# A Binder for a Cyanovirin-N Domain-Containing Protein, Candidate by Candidate

The target is the cyanovirin-N domain-containing protein from Exidia glandulosa.

Target sequence: MRIIIFMLLATGATAGSFLDNCEQTSLSLQGSTLSALCTSDNKTATIDLNDCVYNSDSYLTCGRQTAYTDTCWGCWLPDDGTLRCQCLDTAHNQVWSQSVSLDSCLIYVNGGLAC

Starting binder: SSSSSEEELVEEAIKEFMEIAKNGSIKEIKKAMSMFMQKLQKAGVSDEEMEKVQDEMNKIYQEALKKKKSQKQ

Predicted structure:
């Protein structure tokens, strides 16, 4: 069975930037470093999510910022490819359960992960 | 069966985290929370159970934070 799945342009609105190219079940988070086995190259790719995600007043948000790990903790990656953490709301000094879709923050390009 | 095994891993992790939260600095508790979440995910704990664990550890963390505000630790 040949999988002509590598029609990257045609395969989907929901298969955004990196999960179209990287296996969701291979996602591993160590500290702020995301690792994924990417099916287009069968290579492990890594990226520091502190460069890609920031805490905006308890909300995990895509973008360049100070390290989200300074104010977010207990981070993990559900199978749906979201980053989930407990994040500090600096206005209320409270911690909230927050998530952000890494598929919306990351892209797979040139055999690696980028944001 | 995986559900039962998963519950045992979760219970053990929460118990260990509670002990760290009793005596650890806020920095140590934050680090432990991330470590246990990632350890359980690697062990194959389901997303549904992981969500419950995260909520429970957050409660433990918030209690520790309140204690630190009234103490020096």
């Amino acid at each position: 069975m040949r999988i002509i799945i590598f029609m990257l342009l045609a395969t989907g609105a929901t298969a955004g930037s990196f999960l179209d190219n990287c296996e969701q079940t291979s996602l591993s988070l160590q500290g702020s470093t995301l690792s994924a086995l990417c099916t287009s190259d069968n290579k492990t790719a890594t990226i520091d999510l502190n460069d890609c995600v920031y805490n905006s007043d308890s909300y995990l948000t895509c973008g360049r910022q100070t390290a989200y790990t300074d104010t977010c903790w207990g981070c993990w990656l559900p199978d749906d490819g979201t980053l989930r953490c407990q994040c500090l709301d600096t206005a209320h000094n409270q911690v909230w359960s927050q998530s952000v879709s890494l598929d919306s923050c990351l892209i797979y390009v040139n055999g690696g992960l980028a944001c | 069966s995986s559900s039962s095994s998963e519950e045992e891993l979760v219970e053990e992790a929460i118990k260990e985290f509670m002990e760290i939260a009793k005596n650890g600095s806020i920095k140590e508790i934050k680090k432990a929370m991330s470590m246990f979440m990632q350890k359980l995910q690697k062990a194959g704990v389901s997303d549904e159970e992981m969500e419950k664990v995260q909520d429970e550890m957050n409660k433990i963390y918030q209690e520790a934070l309140k204690k630190k505000k009234s103490q020096k630790q």

Nothing here was tested at the bench: the structures are computed, and every effect on binding is a model's prediction.

## 1. Q38I and D47I

Q: Does the pair Q38I and D47I compromise recognition of the target?

A: No, predicted recognition is essentially unaffected, and the parent stays as it was. Q38 sits on the binder's helix 2 and D47 on its helix 3. Both replacements trade a polar or charged side chain for a greasy, branched one. The model finds no reliable placement on the target for the parent or for this candidate, so there are no contacts to explain the tie.

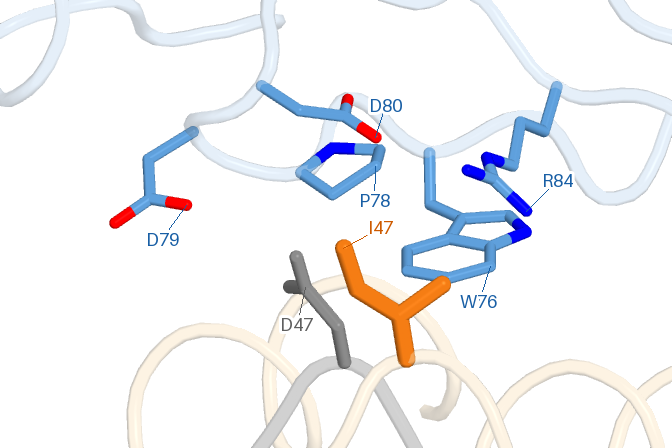
Close-up of D47I, with the old side chain in gray, the new one in orange and the target's W76, P78, D79, D80 and R84 in blue. Only one of the repeated predictions is pictured each time, with dashes for its possible hydrogen bonds; the discussion ignores those that don't recur across predictions.

## 2. M37Q and D47L

Q: Could I trouble you to assess whether M37Q and D47L turn this binder into a better or a worse one?

A: A worse binder, by prediction, so the parent is kept. On helix 2, M37Q swaps a greasy side chain for a polar one; on helix 3, D47L does the reverse. Again neither version is placed with any confidence. The contacts can't say which replacement does the harm, or whether both do.

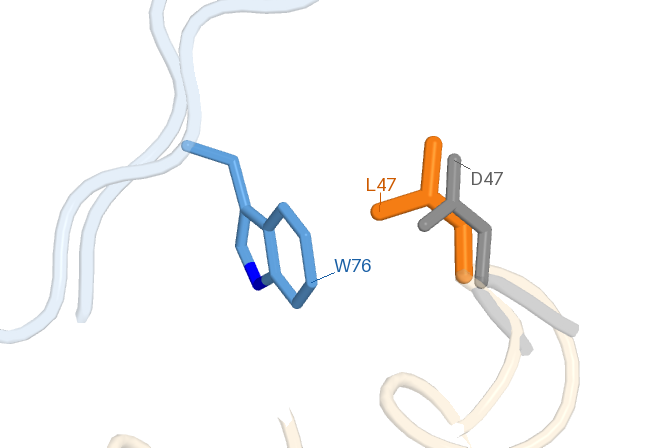
Close-up of D47L, the old binder laid onto the new pose, with the target's W76.

## 3. Q38M and Y61V

Q: Does the variant with Q38M and Y61V hold on to the target more tightly?

A: Seemingly not; its predicted grip stays similar, and the parent remains. This time the candidate does show contacts. On helix 2, M38 rests against the target's L29, a sensible meeting of two greasy side chains. On helix 3, V61 only grazes the target's W73. Valine is smaller than tyrosine and has no ring, which may be why it offers so little there. The parent has no dependable contacts to compare with.

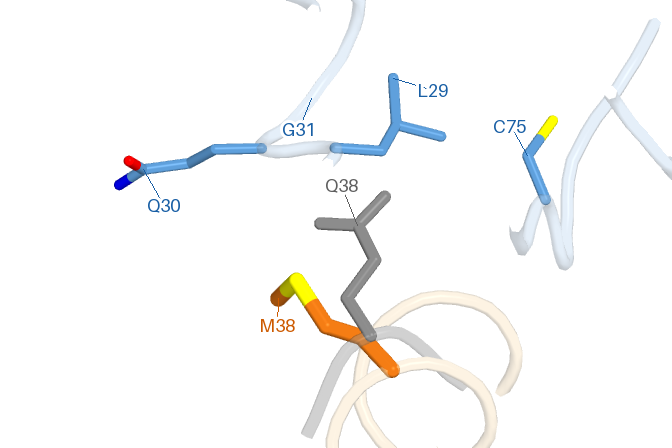
Close-up of Q38M beside the target's L29, Q30, G31 and C75.

## 4. M37I and Q62Y

Q: Do M37I and Q62Y, taken together, compromise recognition of the target?

A: No, predicted recognition comes out about level, and the parent is not replaced. I37, on helix 2, lies against the target's G74 and W76. Y62, on helix 3, touches the target's V95 and hydrogen-bonds to that residue's backbone. These are plausible contacts, yet the prediction shows no gain from them. A reasonable-looking contact is not, by itself, evidence of a stronger binder.

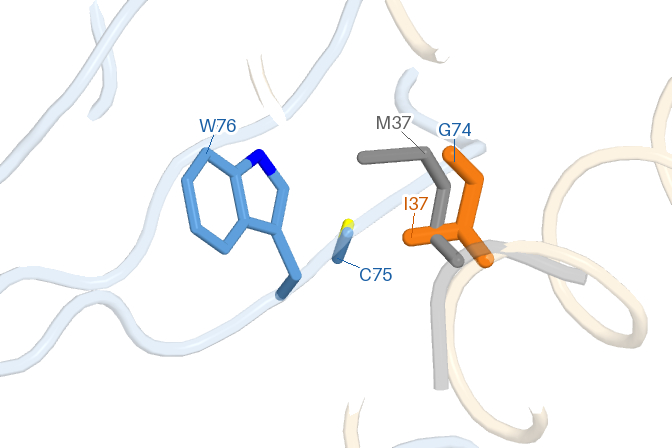
Close-up of M37I near the target's G74, C75 and W76.

## 5. D47W and Q54Y

Q: Could I ask you to judge whether D47W and Q54Y make a better or a worse binder?

A: A worse one, the model expects, and the parent carries on. Both positions are on helix 3, and both replacements bring in a large aromatic ring: tryptophan for a charged aspartate, tyrosine for a polar glutamine. Neither the old residues nor the new ones receive a trustworthy placement. The loss therefore can't be pinned on either ring, nor on a particular clash.

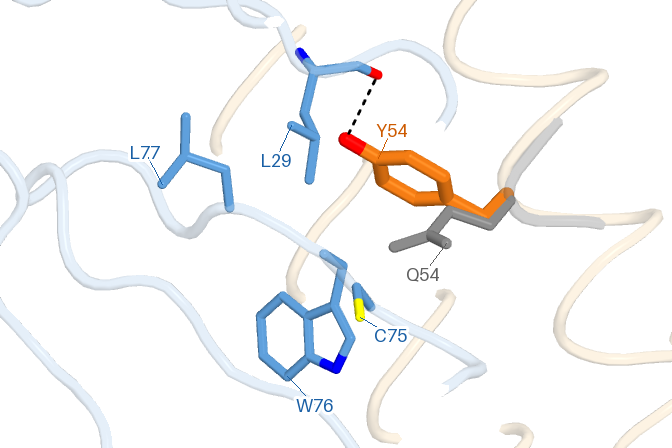
Close-up of Q54Y, the old binder laid onto the new pose, with the target's L29, C75, W76 and L77.

## 6. K42M and D47R

Q: Does the K42M and D47R variant keep a tighter hold on the target?

A: Seemingly not; its predicted grip loosens, and the parent stands. K42M removes a positive charge from helix 2, while D47R turns a negative charge on helix 3 into a positive one. With no reliable contacts before or after, the result shows only that this pair is unfavorable together. It doesn't tell us which charge matters.

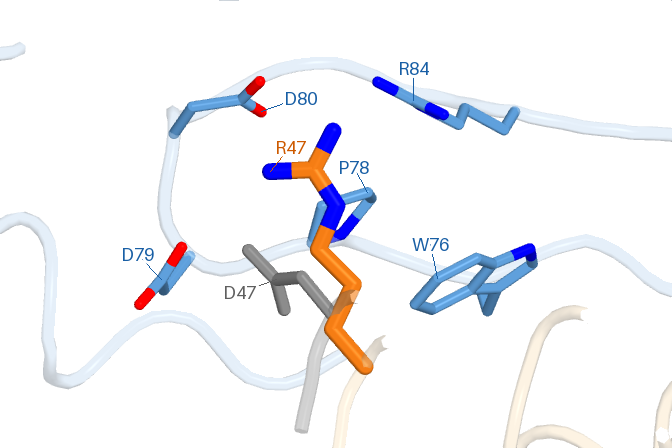
Close-up of D47R with the target's W76, P78, D79, D80 and R84.

## 7. Q38M and K42E

Q: Is recognition of the target compromised by Q38M and K42E?

A: No, it is predicted to be much the same, and the parent is retained. Both replacements are on helix 2. Q38M returns from candidate 3 with a new partner, K42E, which reverses a charge. The contact between M38 and the target's L29 is not seen with confidence here, a reminder that contacts can shift when the model is unsure of the whole arrangement.

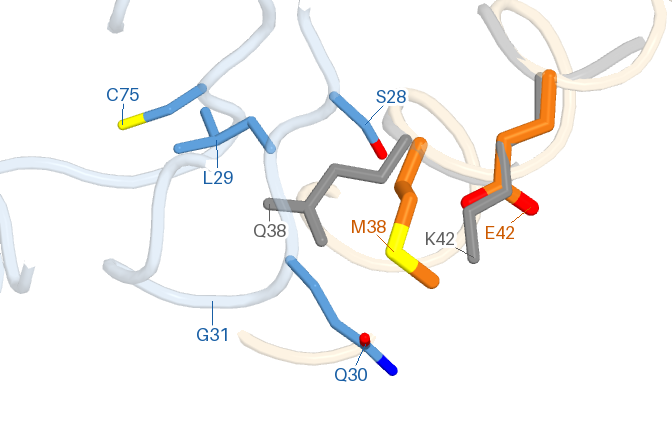
Close-up of Q38M and K42E with the target's S28, L29, Q30, G31 and C75.

## 8. Q54F and K72A

Q: Could I trouble you to say whether Q54F and K72A give a better or a worse binder?

A: A far better binder, according to the prediction, and this candidate becomes the new parent. On helix 3, F54 now sits against the target's W76, R84, C85, Q86 and S97, where Q54 had no dependable contact. Phenylalanine is greasy and aromatic, so it probably suits a surface that includes a tryptophan. A72, also on helix 3, has no lasting contact with the target. The contacts point to F54, but the two replacements came together, so its share is not proven.

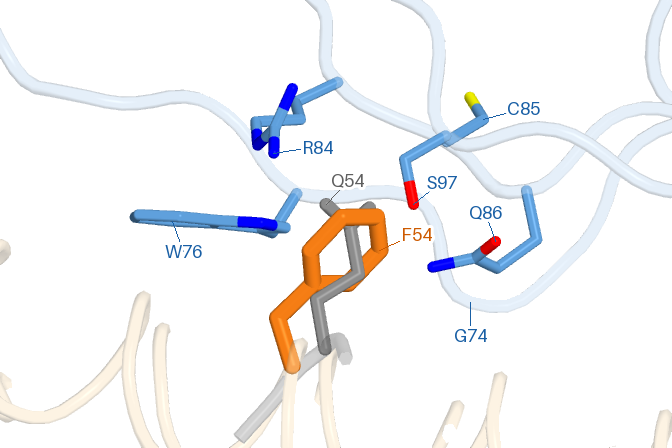
Close-up of Q54F among the target's G74, W76, R84, C85, Q86 and S97.

## 9. M33L and K69M

Q: Does the variant carrying M33L and K69M hold on to the target more tightly?

A: Seemingly not; the predicted grip loosens, and the parent is kept. In the parent, M33 on helix 2 reaches the target's W73, G74 and Q86; L33 keeps only G74. Leucine's shorter side chain may account for that. On helix 3, K69 merely brushes the target's N93, and M69 loses even this. Elsewhere, the binder's F54 gives up S97, while its Q38 gains L29 and a hydrogen bond to the backbone of C75. Those gains evidently don't make up the difference.

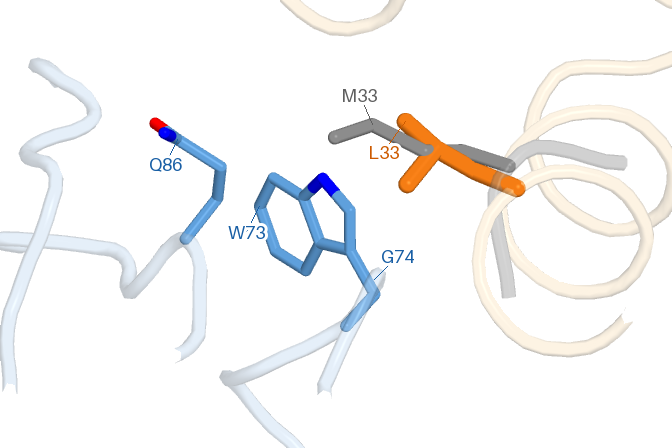
Close-up of M33L with the target's W73, G74 and Q86.

## 10. K30F and F54L

Q: Do K30F and F54L compromise recognition of the target?

A: Yes, severely, by prediction, and the parent stays. K30 on helix 2 had packed on the target's W73, and F54 on helix 3 had covered W76, R84, C85, Q86 and S97. In the candidate neither position has a placement worth trusting. Leucine is greasy like phenylalanine but smaller and without a ring, so it may fill this site poorly. K30F changed at the same time, though, and could share the blame.

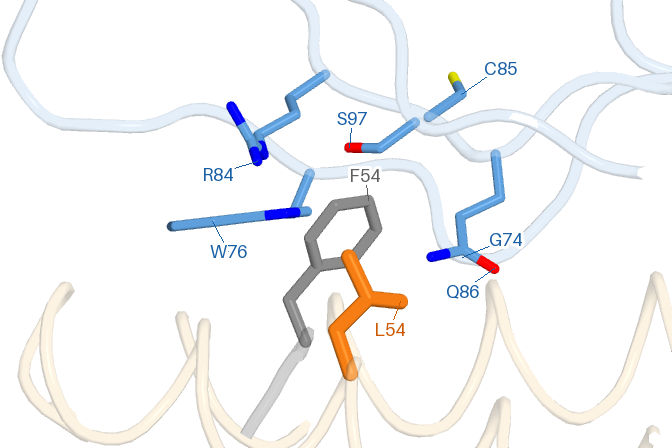
Close-up of F54L with the target's G74, W76, R84, C85, Q86 and S97.

## 11. Q38F and K69E

Q: Would you assess whether Q38F and K69E turn this into a better or a worse binder?

A: A better binder, the model predicts, and it becomes the parent. On helix 2, Q38 had touched the target's Q30 and hydrogen-bonded to the backbone of G31. F38 gives up that bond and lies against both L29 and Q30. The larger greasy surface probably suits L29. On helix 3, K69 had only a faint contact with the target's N93, and E69 has no steady one. F38 is thus the likelier contributor, though the pair was not separated.

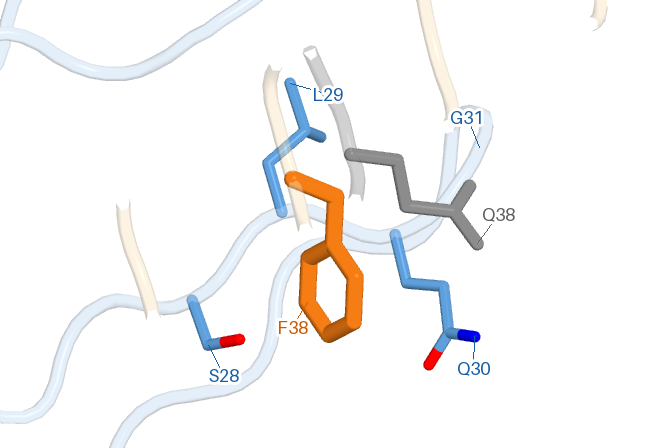
Close-up of Q38F with the target's S28, L29, Q30 and G31.

## 12. F38H and M50Q

Q: Does the F38H and M50Q variant hold the target more tightly?

A: Seemingly not; its predicted grip loosens badly, and the parent remains. F38 on helix 2 had packed on the target's L29 and Q30, and M50 on helix 3 had packed on W76. Both replacements are more polar than what they replace, which may be a poor match for greasy neighbors. The candidate has no dependable placement, and either replacement could be responsible.

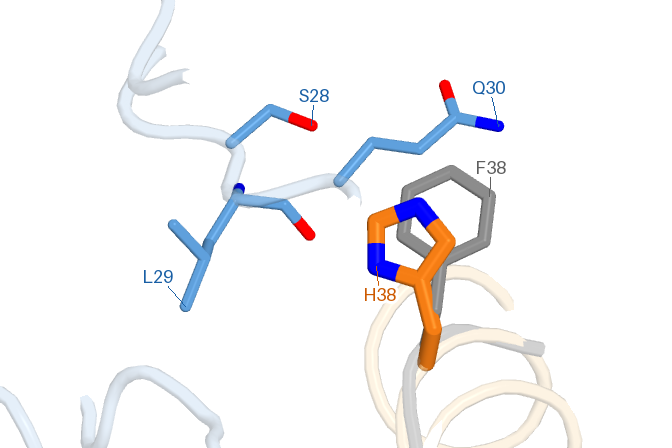
Close-up of F38H, the variant laid onto the earlier design's pose, with the target's S28, L29 and Q30.

## 13. S34G and Q62E

Q: Is the target recognized less well with S34G and Q62E in place?

A: Yes, recognition is predicted to be compromised, and the parent is kept. On helix 2, the side chain of S34 had hydrogen-bonded to the backbone of the target's G74. Glycine has no side chain to make that bond, and G34 leaves only a faint touch. M37, nearby on the same helix, also loses its contact with G74. On helix 3, Q62 had a slight contact with V95, which E62 lacks. The clearest loss is at position 34, but the pair was tried as one.

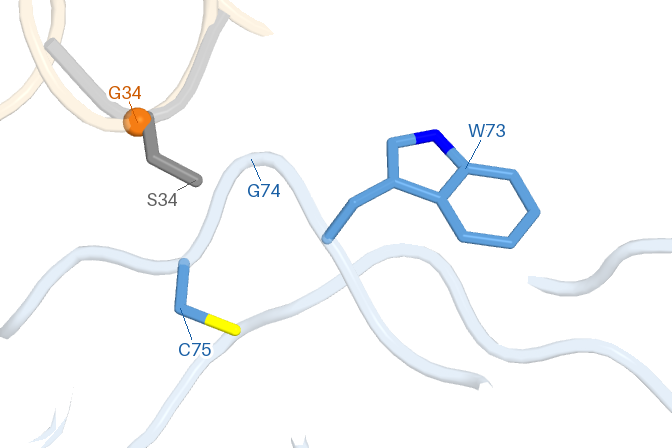
Close-up of S34G with the target's W73, G74 and C75.

## 14. K30R and N58K

Q: Could you tell me whether K30R and N58K make this a better or a worse binder?

A: A better one, by prediction, and it is the new parent. On helix 2, R30 keeps the contact K30 had with the target's W73, and keeps the positive charge too. On helix 3, N58 had packed on Q86; K58 still does, and adds V95 and a hydrogen bond to S97. Lysine's longer side chain plausibly allows this wider reach. Around it, the binder's Y61 now packs on V95, Q62 hydrogen-bonds to the backbone of V95, and F54's own backbone bonds to Q86. Most of the visible change is on helix 3, yet K30R can't be ruled out as a helper.

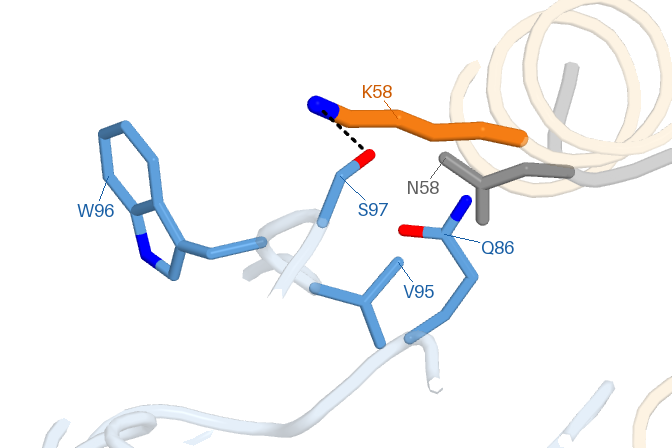
Close-up of N58K with the target's Q86, V95, W96 and S97.

## 15. S34R and D47S

Q: Does the variant with S34R and D47S grip the target more firmly?

A: Seemingly not; the grip is predicted to weaken greatly, and the parent holds its place. S34 on helix 2 had bonded to the backbone of the target's G74. D47 on helix 3 had packed on W76, P78 and D79 and hydrogen-bonded to the backbone of D79, despite sitting near that residue's like charge. Neither replacement is placed reliably. Arginine is much bulkier than serine and may not fit at 34, while serine at 47 is smaller and uncharged. The two effects can't be told apart.

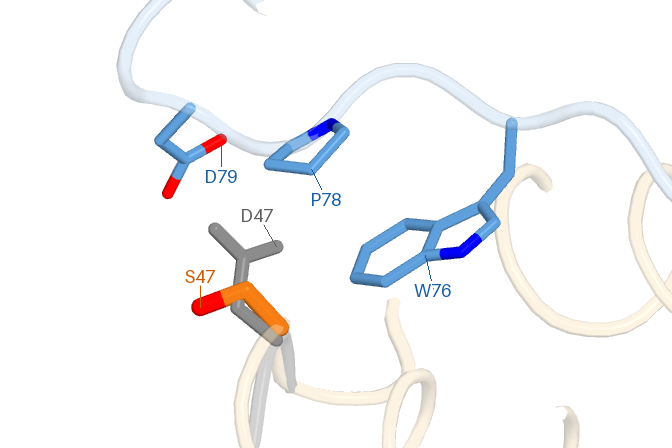
Close-up of D47S, the variant laid onto the earlier design's pose, with the target's W76, P78 and D79.

## 16. Q41W and Q62Y

Q: Do Q41W and Q62Y compromise recognition of the target?

A: Yes, heavily, the model expects, and the parent is unchanged. On helix 2, Q41 had hydrogen-bonded to the backbone of the target's L77. On helix 3, Q62 had packed on Q94 and bonded to the backbone of V95. Both contacts vanish along with any reliable placement. Tryptophan is much larger than glutamine, so crowding at 41 is one possible reason. Q62Y had been neutral in candidate 4, beside a different partner and in a different parent.

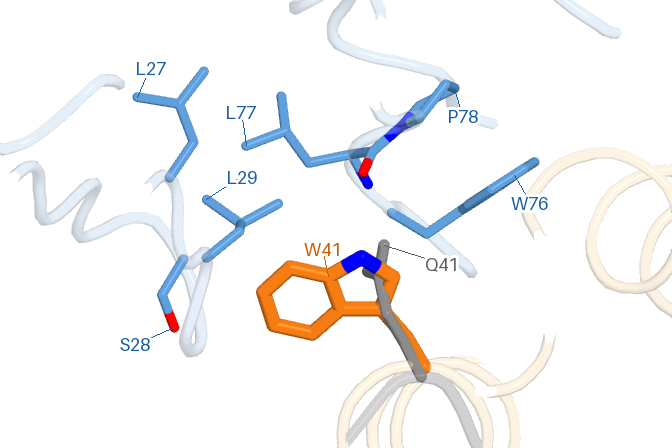
Close-up of Q41W, the variant laid onto the earlier design's pose, with the target's L27, S28, L29, W76, L77 and P78.

## 17. M37Y and Q62L

Q: May I ask whether M37Y and Q62L yield a better or a worse binder?

A: A much worse one, by prediction, and the parent stays. M37 on helix 2 had packed on the target's G74 and W76; Y37 has no trustworthy contact. On helix 3, Q62L removes the polar group that had bonded to the backbone of V95, and leucine's side chain can't form such a bond. That is a plausible cost, but the bulkier, ringed Y37 may weigh just as much.

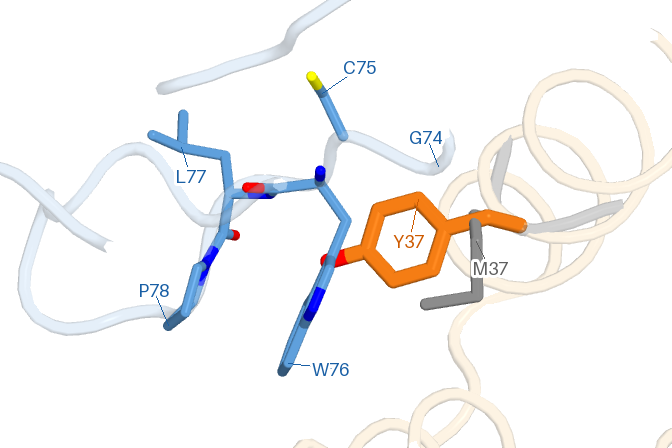
Close-up of M37Y, the variant laid onto the earlier design's pose, with the target's G74, C75, W76, L77 and P78.

## 18. M37I and Q41Y

Q: Does the M37I and Q41Y variant hold on more tightly?

A: Seemingly not; its grip is predicted to slacken severely, and the parent is kept. Both positions are on helix 2. The parent's M37 contacts the target's G74 and W76, and its Q41 hydrogen-bonds to the backbone of L77; neither contact is reliably seen afterwards. M37I had been neutral in candidate 4, which hints that Q41Y may matter more here. The parents differ, however, so this is only a hint. Tyrosine is bulkier than glutamine and may crowd the spot.

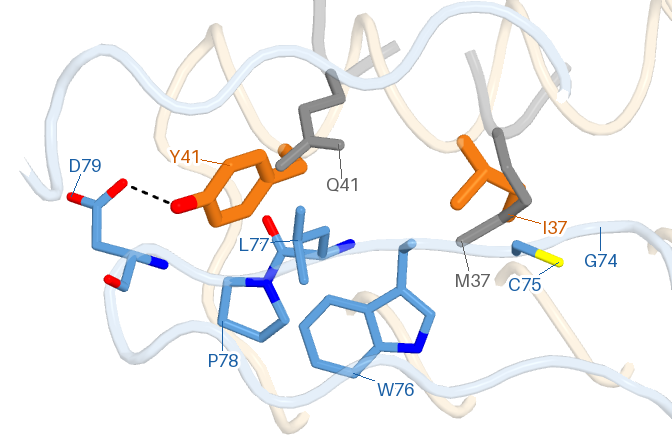
Close-up of M37I and Q41Y with the target's G74, C75, W76, L77, P78 and D79.

## 19. R30A and E51D

Q: Is recognition compromised by R30A and E51D?

A: Yes, strongly so in the prediction, and the parent is not replaced. On helix 2, R30 had packed on the target's W73, and alanine is too small to offer much in its place. On helix 3, E51 had packed on W76 and R84 and formed a salt bridge with R84. Aspartate keeps the negative charge on a shorter side chain, which may not reach as well. Either loss could drive the result.

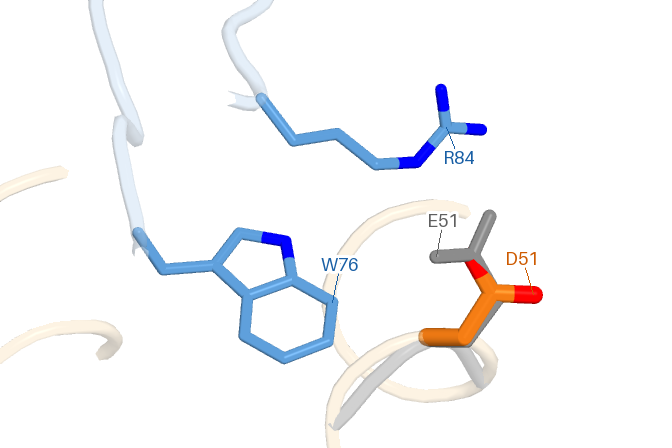
Close-up of E51D, the variant laid onto the earlier design's pose, with the target's W76 and R84.

## The final design

The overall best is the parent left standing after candidate 19. It carries K30R, Q38F, Q54F, N58K, K69E and K72A, and is predicted to bind far better than the starting binder, with an interface the model now places confidently.

Final binder: SSSSSEEELVEEAIKEFMEIAKNGSIKEIRKAMSMFMFKLQKAGVSDEEMEKVFDEMKKIYQEALKKKESQAQ

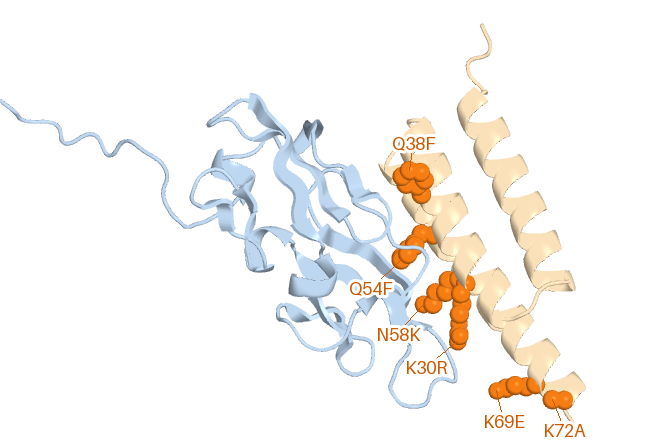
The whole final complex, with the target in pale blue, the binder in pale orange and the side chains that differ from the start as orange spheres.

## What this target wants from a binder

The predictions favor a two-helix grip on the target, centered on its W76. On helix 3, position 54 appears to want phenylalanine: its arrival accompanies the largest gain, while tyrosine and leucine both appear in losing pairs. M50 adds a greasy contact with W76. E51 pairs with the target's R84, so a negative charge with glutamate's reach looks worth keeping.

On helix 2, position 38 favors a large greasy ring near L29 and Q30; isoleucine and methionine were merely neutral there, and histidine came with a heavy loss. M33 and M37 suit G74 and its neighbors, and a long, positively charged residue at 30 suits W73.

Polar side chains matter at the edges. S34, Q41 and Q62 each hydrogen-bond to the target's backbone, and K58 bonds to S97. The predictions advise against large residues at 41, and against either glycine or arginine at 34. At 62, no replacement brought a gain.

Position 47 is a useful caution. D47 lies close to the like-charged D79, so it looks like an easy target for improvement, yet none of the five replacements tried there helped.

Nearly all these lessons come from paired replacements, so they are leads rather than proofs. The safest course the predictions support is to keep the greasy center and its polar rim intact, and to test changes one at a time.